Scientist: The target is [Ribosomal protein bS18]-alanine N-acetyltransferase.

Target sequence: MSNTISSLTSADIDAAYCVECASHAFPWTRHTFVGNQGERYYNLKLESQGQLAAFAITQVVLDEATLFNIAVAPGFQRQGLGRQLLERLIDDLTARGVVTLWLEVRDSNRPAIALYQALGFNEVSLRRNYYPTADGREDARIMALPLG

Starting minibinder: SRNEELVEKLRKHFEEFVRRINNGEGEEKELYEEMLDVMKEIMEEAGVDVDKAKPFFDLMDELINSEDEQKRGRSFIKAVRLPYYIARLIRQN

Backbone model:
């Protein structure tokens, strides 16, 4: 049984939103999640063992892309699926002529930051007090990956 | 060169914008509007048609004027990438 990466479509929304809610301490609202679909988006899902295991929500404007959200379902975590999905996204965006992939990441999310750095992302900027936490807010790191 | 002077001017203005945003200096919407105006002025000084970046400027206007807090929250990452795009346009001119 191999993993399958393909387009995230409207048929996938219920399953993907379940992954969103199970994977993030501060998930998007369903309204927001549904609103990040359509023409300017390049959204991917990863299926493993017949289940939706991960997704990535990416917006493309001109020759630049922004990864707004990526999640791996709790039962599928720590198996390299997030990296696998990111590598496919990077390959697809590169083939499409995108020259830079941008993302935001919680300052406290050290494993994600390390993964992004290993993939070649560089830290570009910082937005103070952007992400909610249980008792306040934390900074967002803005990172960019040159493609091509 | 003149183009590299304009790219440096762009970078300095953007760095000041980031500092003011992160320090809570003034009203955020006004800071975004000032930054966008300066970027358009620098493009004009470089002889670059502002319309080449119209999709980015239109998106920024939508985000900073939105009453939806989540959309407004996307303004920063979209703003950060804009000087990189403009610098490429200036250097190609």
């Amino acid at each position: 049984m191999s993993n399958t990466i393909s387009s995230l479509t409207s048929a996938d929304i219920d399953a993907a939103y379940c992954v969103e809610c199970a994977s993030h301490a501060f998930p998007w609202t369903r309204h927001t999640f549904v609103g990040n679909q359509g023409e300017r988006y390049y959204n991917l899902k990863l299926e493993s063992q017949g289940q939706l295991a991960a997704f990535a929500i990416t917006q493309v404007v001109l020759d630049e892309a922004t990864l707004f959200n990526i999640a791996v379902a709790p039962g599928f975590q720590r198996q390299g699926l997030g990296r696998q999905l990111l590598e496919r996204l990077i390959d697809d965006l590169t083939a499409r002529g995108v020259v830079t992939l941008w993302l935001e990441v919680r300052d406290s999310n050290r494993p994600a930051i390390a993964l992004y750095q290993a993939l070649g992302f560089n830290e570009v900027s910082l937005r103070r007090n952007y992400y909610p936490t249980a008792d306040g807010r934390e900074d967002a790191r803005i990172m960019a990956l040159p493609l091509g | 060169s003149r183009n590299e002077e304009l790219v440096e001017k762009l970078r300095k203005h953007f760095e000041e914008f980031v500092r003011r945003i992160n320090n809570g200096e003034g009203e955020e919407k006004e800071l975004y509007e000032e930054m966008l105006d300066v970027m358009k002025e620098i493009m004009e000084e470089a002889g670059v048609d502002v319309d080449k970046a119209k999709p980015f400027f239109d998106l920024m206007d939508e985000l900073i004027n939105s009453e939806d807090e989540q959309k407004r929250g996307r303004s920063f990452i979209k703003a950060v990438r804009l000087p990189y795009y403009i610098a490429r346009l200036i250097r190609q001119n």

All structures and binding outcomes here are computational predictions, and none has been measured.

Quick sanity check on the binder mutations F76M, I77W and V80A: gain, loss, or wash?

Colleague: A large predicted loss, so the starting design remains the incumbent. In binder helix 4, Met76 gives up the target's Leu126 and Ile142, and Ala80 only grazes the target's Trp102. The binder's Trp77 reaches more residues but may crowd them. No single mutation can be blamed.

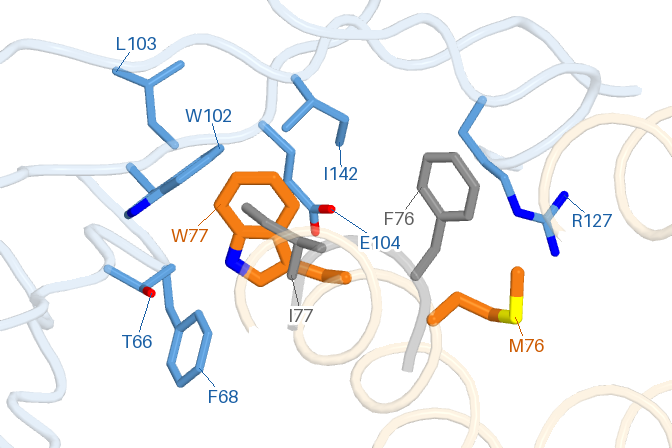
I77W and F76M near target Trp102, Arg127 and Ile142, with old side chains gray, new ones orange and target residues blue. The close-ups each come from a single predicted structure, whose polar contacts are dashed; some don't hold up in repeat predictions, and the text doesn't count them.

Scientist: Say whether P55R with L59F hurts or helps binding.

Colleague: Neither, by prediction, and the incumbent stays. In binder helix 3, Arg55 rests against the target's Leu62 as proline did. The binder's Phe59 reaches target Arg40 and Val61, where leucine made little contact, but that brings no evident benefit.

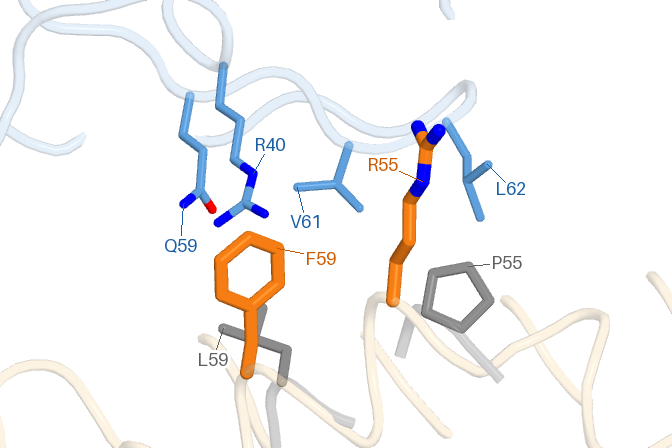
P55R and L59F beside target Arg40, Val61 and Leu62.

Scientist: Could I77F give the binder a tighter hold?

Colleague: No, a looser hold is predicted. The ring keeps isoleucine's contacts with the target's Trp102, Leu103, Glu104 and Ile142, and adds Thr66 and Phe68. I infer that it is too bulky to sit comfortably against these strands.

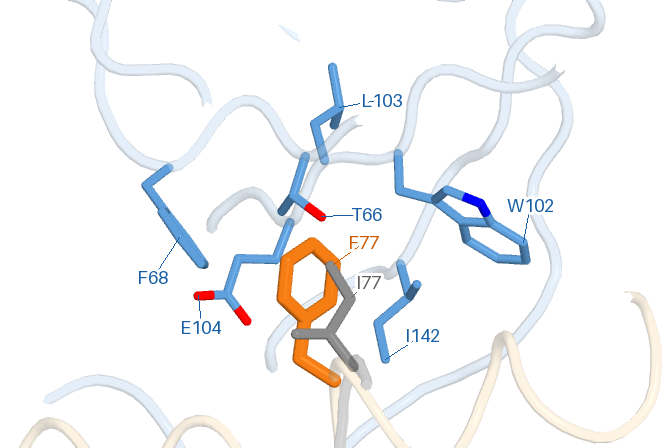
I77F among target Thr66, Phe68, Trp102 and Ile142.

Scientist: Does the mutant with I21F, F76L and Y85W enhance binding?

Colleague: No, it reduces predicted binding. Phe21 in binder helix 1 still meets the target's Arg127. The binder's Leu76 loses target Leu126, while its Trp85 adds a hydrogen bond to target Asp63. These contacts don't single out a cause.

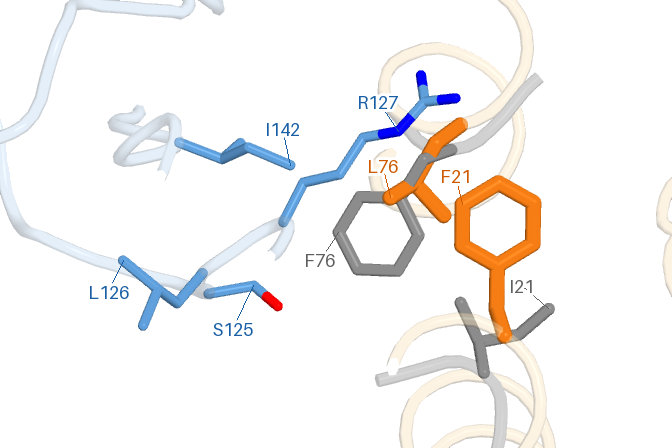
F76L and I21F near target Leu126, Arg127 and Ile142.

Scientist: Tell me if N22E, F76M and R88Y compromise binding.

Colleague: Yes, severely, according to the prediction. The mutant can't be placed reliably on the target, so its contacts are unknown. The incumbent's Asn22 hydrogen-bonds to the target backbone at Leu126 and Arg128, and its Arg88 pairs with target Asp63 and Glu64. Disturbing both anchors may contribute.

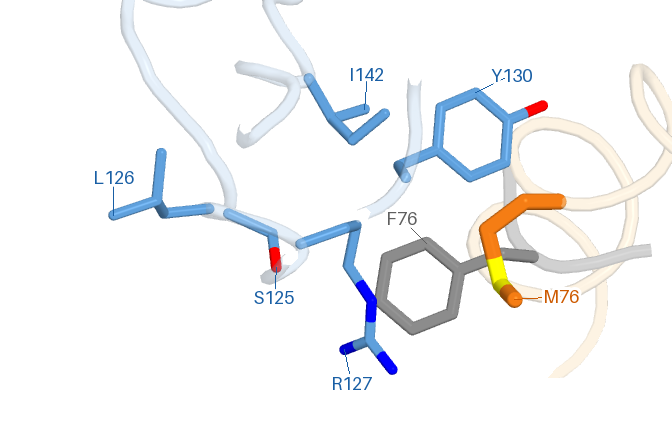
F76M with target Leu126, Arg127 and Ile142.

Scientist: E28K, Y84R and Y85F together: gain, loss, or wash?

Colleague: A predicted loss. Glu28 in binder helix 2 forms a salt bridge with the target's Arg127, whereas lysine puts a like charge there. The binder's Arg84 also loses target Val124, while its Phe85 keeps target Leu62. Repulsion or reduced packing could be responsible.

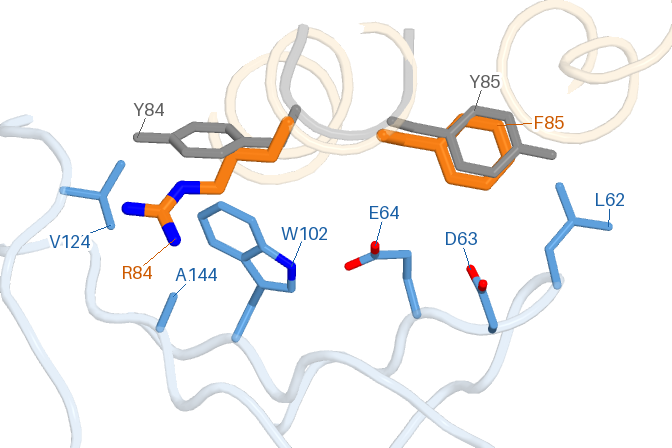
Y84R and Y85F near target Leu62, Trp102 and Val124.

Scientist: Say whether F56L with R74N hurts or helps.

Colleague: It helps predicted binding greatly, and this mutant becomes the incumbent. Leu56 in binder helix 3 covers the target's Val61 and Leu62 with less bulk than phenylalanine. In helix 4, Asn74 keeps target Phe68 but drops arginine's hydrogen bond to target Asn36. Smaller side chains may let the helices settle better, though this pair doesn't separate their effects.

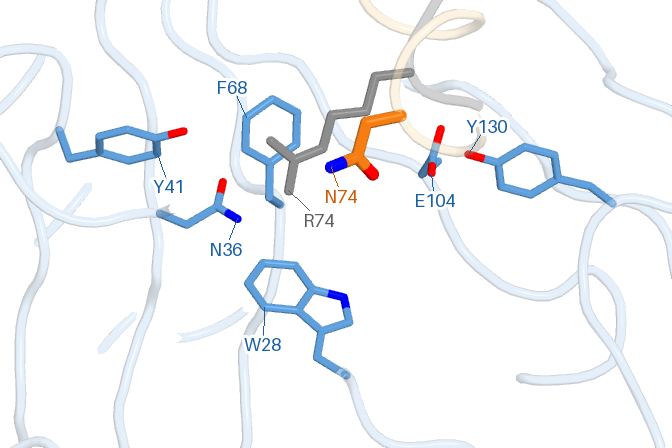
R74N beside target Trp28, Asn36 and Phe68.

Scientist: Could N74Q, K78I and Y85F tighten the hold?

Colleague: Yes, the modelled hold is tighter, and all three carry forward. The binder's longer Gln74 reaches target Asn36 for a hydrogen bond. Its Ile78 only brushes target Phe68, where lysine packed, and its Phe85 keeps target Leu62. The restored bond is a plausible contributor, but it isn't isolated here.

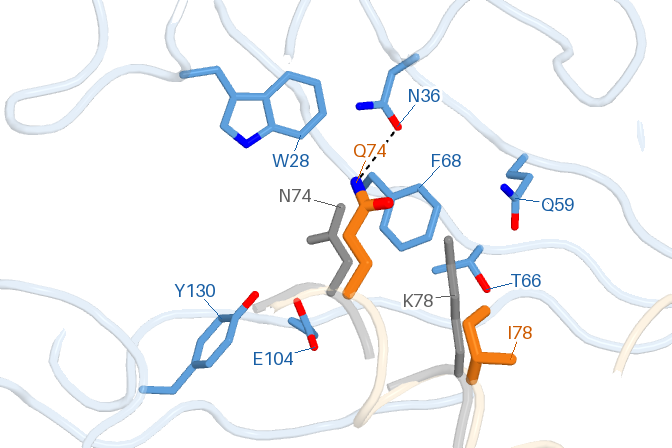
N74Q and K78I near target Asn36, Thr66 and Phe68.

Scientist: Does the Q74E mutant enhance binding?

Colleague: No, computed binding falls. Glutamate still lies against the target's Phe68 but loses the hydrogen bond to its Asn36. The shape hardly changes, which suggests this spot prefers a neutral amide to a negative charge.

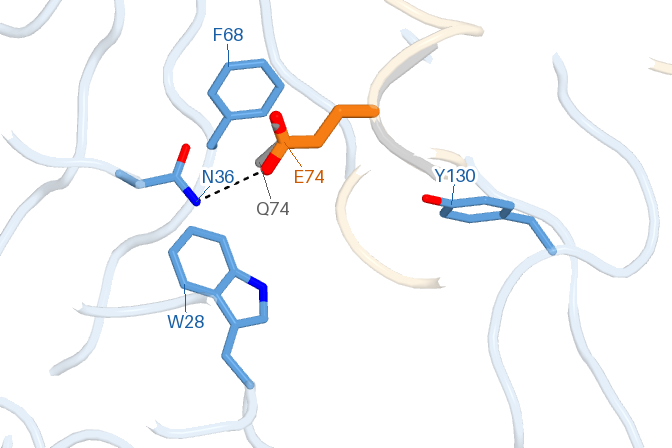
Q74E beside target Trp28, Asn36 and Phe68.

Scientist: Tell me if L56F compromises binding.

Colleague: Yes, predicted binding is compromised. Phenylalanine keeps the target's Val61 and Leu62 and adds its Glu64, but the binder's Arg81 loses its bonds to that glutamate and to the target's Val61 backbone. The ring may crowd this corner. The reversal supports leucine as part of the earlier gain.

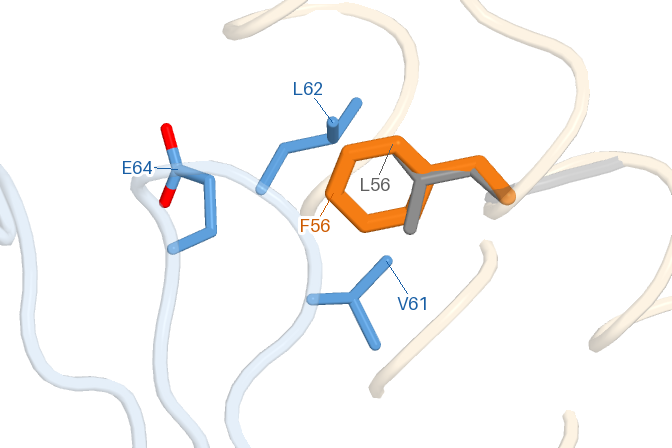
L56F against target Val61, Leu62 and Glu64.

Scientist: Quick check on Q70W with R88L: gain, loss, or wash?

Colleague: A loss, as modelled. Early in binder helix 4, Gln70 hydrogen-bonds to the target's Thr32 and the backbone of its Pro27 and Thr29, whereas tryptophan offers only packing. At the helix's far end, Leu88 forfeits the salt bridges to target Asp63 and Glu64. Either could matter.

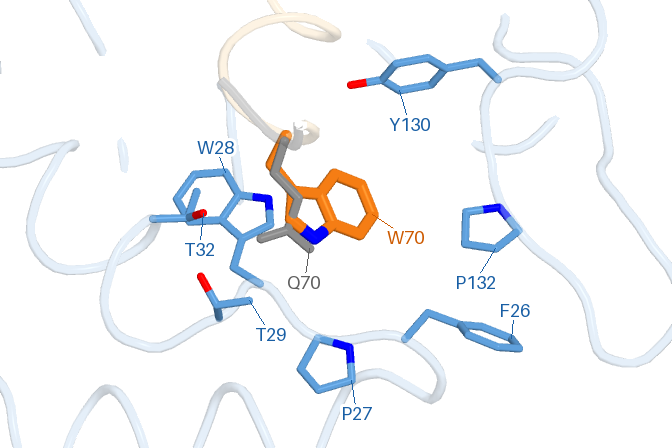
Q70W near target Pro27, Trp28, Thr29 and Thr32.

Scientist: Say whether R81V hurts or helps.

Colleague: It helps predicted binding and joins the incumbent. Valine, in binder helix 4, keeps the packing against target Glu64 and Trp102, yet sheds arginine's salt bridge to that glutamate and its hydrogen bonds to target Val61 and Thr66. Contacts alone don't explain the gain. Perhaps burying a long, charged side chain costs more than those bonds repay.

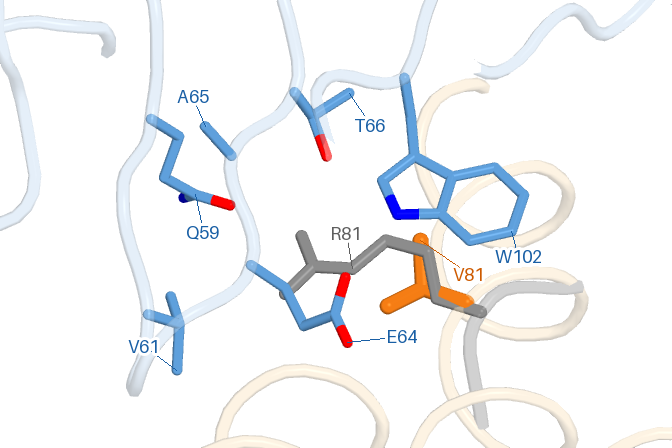
R81V among target Val61, Glu64, Thr66 and Trp102.

Scientist: Could E28I, L56I and Y84F give a tighter hold?

Colleague: No, the expected hold stays similar, so none is kept. The binder's Ile56 and Phe84 preserve the packing of the residues they replace. Its Ile28 loses the salt bridge to target Arg127, so that bridge seems dispensable, unless the other mutations compensate.

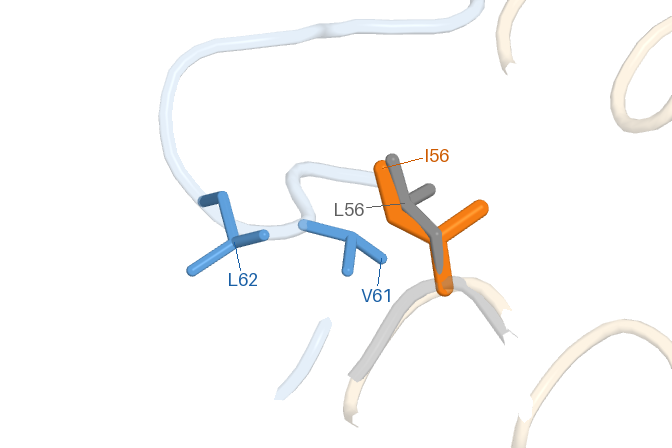
L56I against target Val61 and Leu62.

Scientist: Does combining Q74L, V81F and F85W enhance binding?

Colleague: No, it reduces modelled binding. The binder's Leu74 cannot hydrogen-bond to target Asn36, and its Phe81 adds bulk without new partners. Either might outweigh the hydrogen bond that its Trp85 gains to target Asp63, or the tryptophan itself may fit poorly.

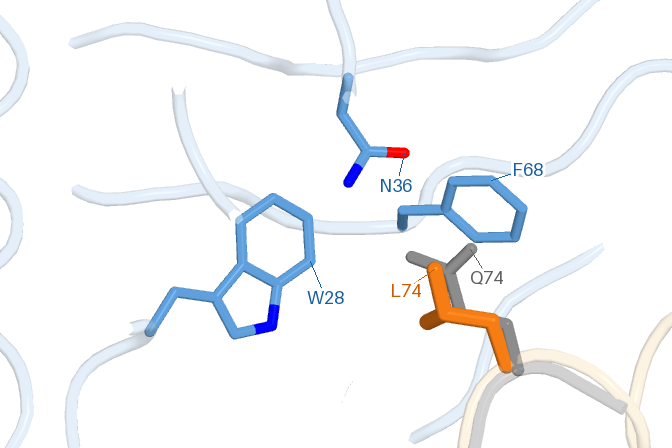
Q74L beside target Trp28, Asn36 and Phe68.

Scientist: Tell me if I77V compromises binding.

Colleague: No, predicted binding is intact, though the incumbent keeps isoleucine. Valine loses the target's Trp102 and Leu103, picks up its Phe68 and retains the rest. Given the earlier aromatic mutants, this site appears to tolerate trimming better than enlargement.

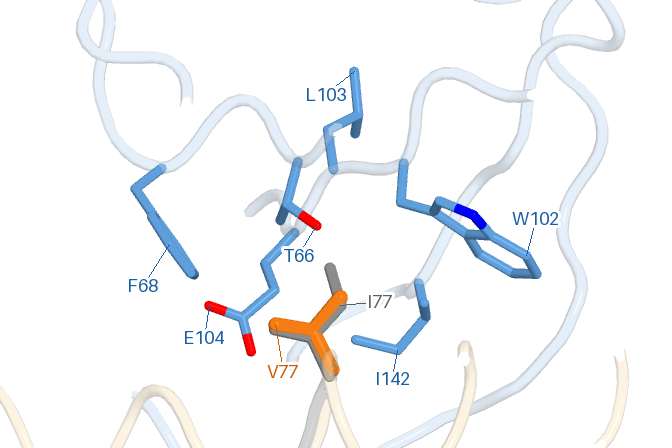
I77V among target Phe68, Trp102, Leu103 and Ile142.

Scientist: K71Q, V81R and F85L: gain, loss, or wash?

Colleague: A computed loss. The binder's Gln71 drops lysine's hydrogen bond to target Tyr41, and its Leu85 scarcely reaches target Leu62. Its Arg81 recovers the old polar bonds, but arginine already fares worse than valine on its own, so it probably shares the blame.

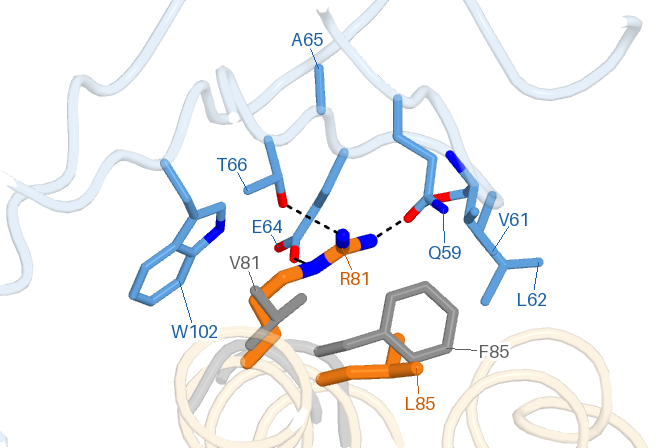
V81R and F85L near target Leu62, Glu64 and Trp102.

Scientist: Say whether F76T hurts or helps.

Colleague: Neither, in the prediction, so phenylalanine stays. Threonine leaves the target's Leu126 and Ile142, keeps its Arg127 and meets its Tyr130. That arginine trades a salt bridge with binder Glu28 for a hydrogen bond with binder Tyr32. The rearrangement may offset the missing ring.

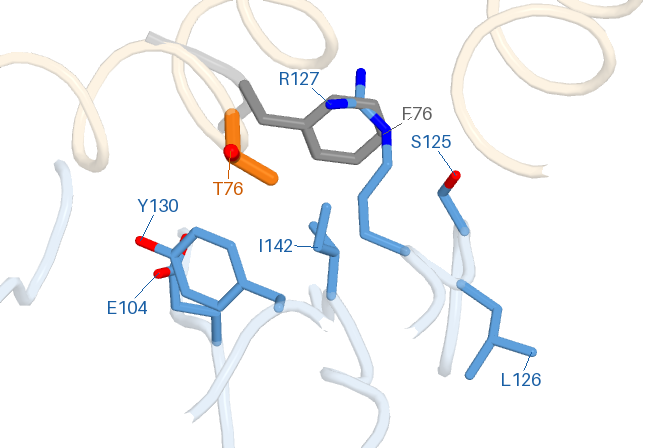
F76T near target Leu126, Arg127, Tyr130 and Ile142.

Scientist: Could N22D, Q74V and V81Y tighten the hold?

Colleague: No, the predicted hold is looser. The binder's Asp22 gains a salt bridge with target Arg128 but loses asparagine's hydrogen bonds to the target backbone. Its Val74 loses target Asn36, and its Tyr81 finds no new partner. Binder Ile21, Asn23 and Glu28 lose contacts too, so several causes are possible.

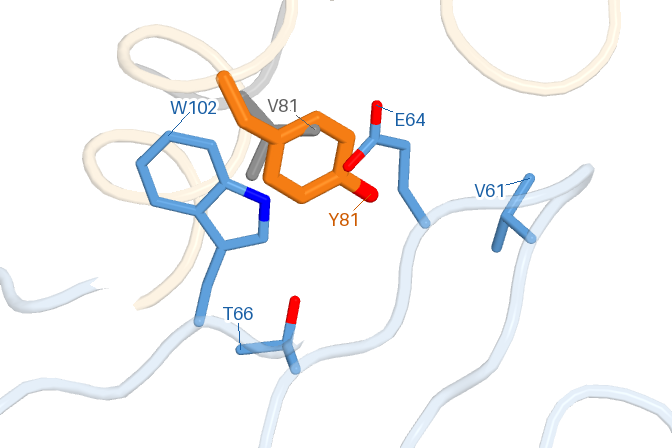
V81Y among target Val61, Glu64, Thr66 and Trp102.

Scientist: Which design comes out best overall?

Colleague: The one carrying F56L, R74Q, K78I, R81V and Y85F. It is predicted to bind far better than the start, with a confidently modelled interface.

Final sequence: SRNEELVEKLRKHFEEFVRRINNGEGEEKELYEEMLDVMKEIMEEAGVDVDKAKPLFDLMDELINSEDEQKRGQSFIIAVVLPYFIARLIRQN

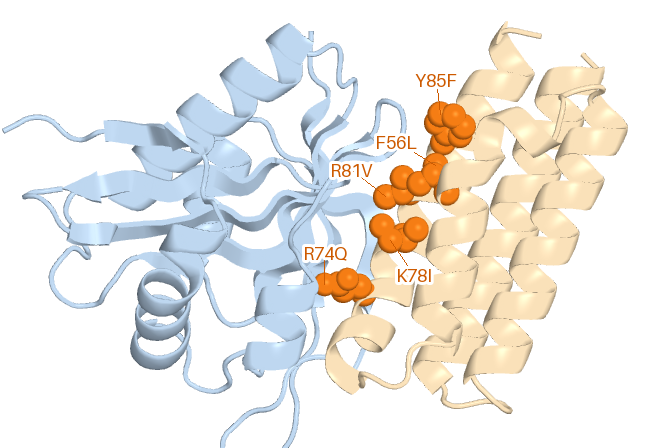
The whole final complex, with the target pale blue, the binder pale orange and side chains that differ from the start as orange spheres.

Scientist: So what does this target want from a binder?

Colleague: The predictions favor a helix that lays compact hydrophobic side chains across the target's strands, around Phe68, Trp102 and Ile142. On the binder, that means isoleucine or valine at 77 and valine at 81, alongside the retained Val80. At binder position 56, leucine suits the target's Val61 and Leu62, and isoleucine appears acceptable. Tyrosine or phenylalanine at binder positions 84 and 85 extends the packing, while 76 accepts threonine as well as phenylalanine.

Around that core, the favored design uses neutral amides: Gln74 to target Asn36, Gln70 to the target's Pro27 to Thr32 stretch, and Asn22 to the target backbone at Leu126 and Arg128. Its Arg88 meets the target's acidic Asp63 and Glu64. The case for binder positions 22, 70 and 88 is less certain, since they change only alongside other mutations.

The predictions argue against aromatic bulk at binder positions 56 and 77, and possibly 81, and against glutamate at 74 or arginine at 81. A positive charge facing the target's Arg127 is also suspect. Extra contacts alone are a poor guide here, because a smaller side chain can be favored even when it makes fewer of them.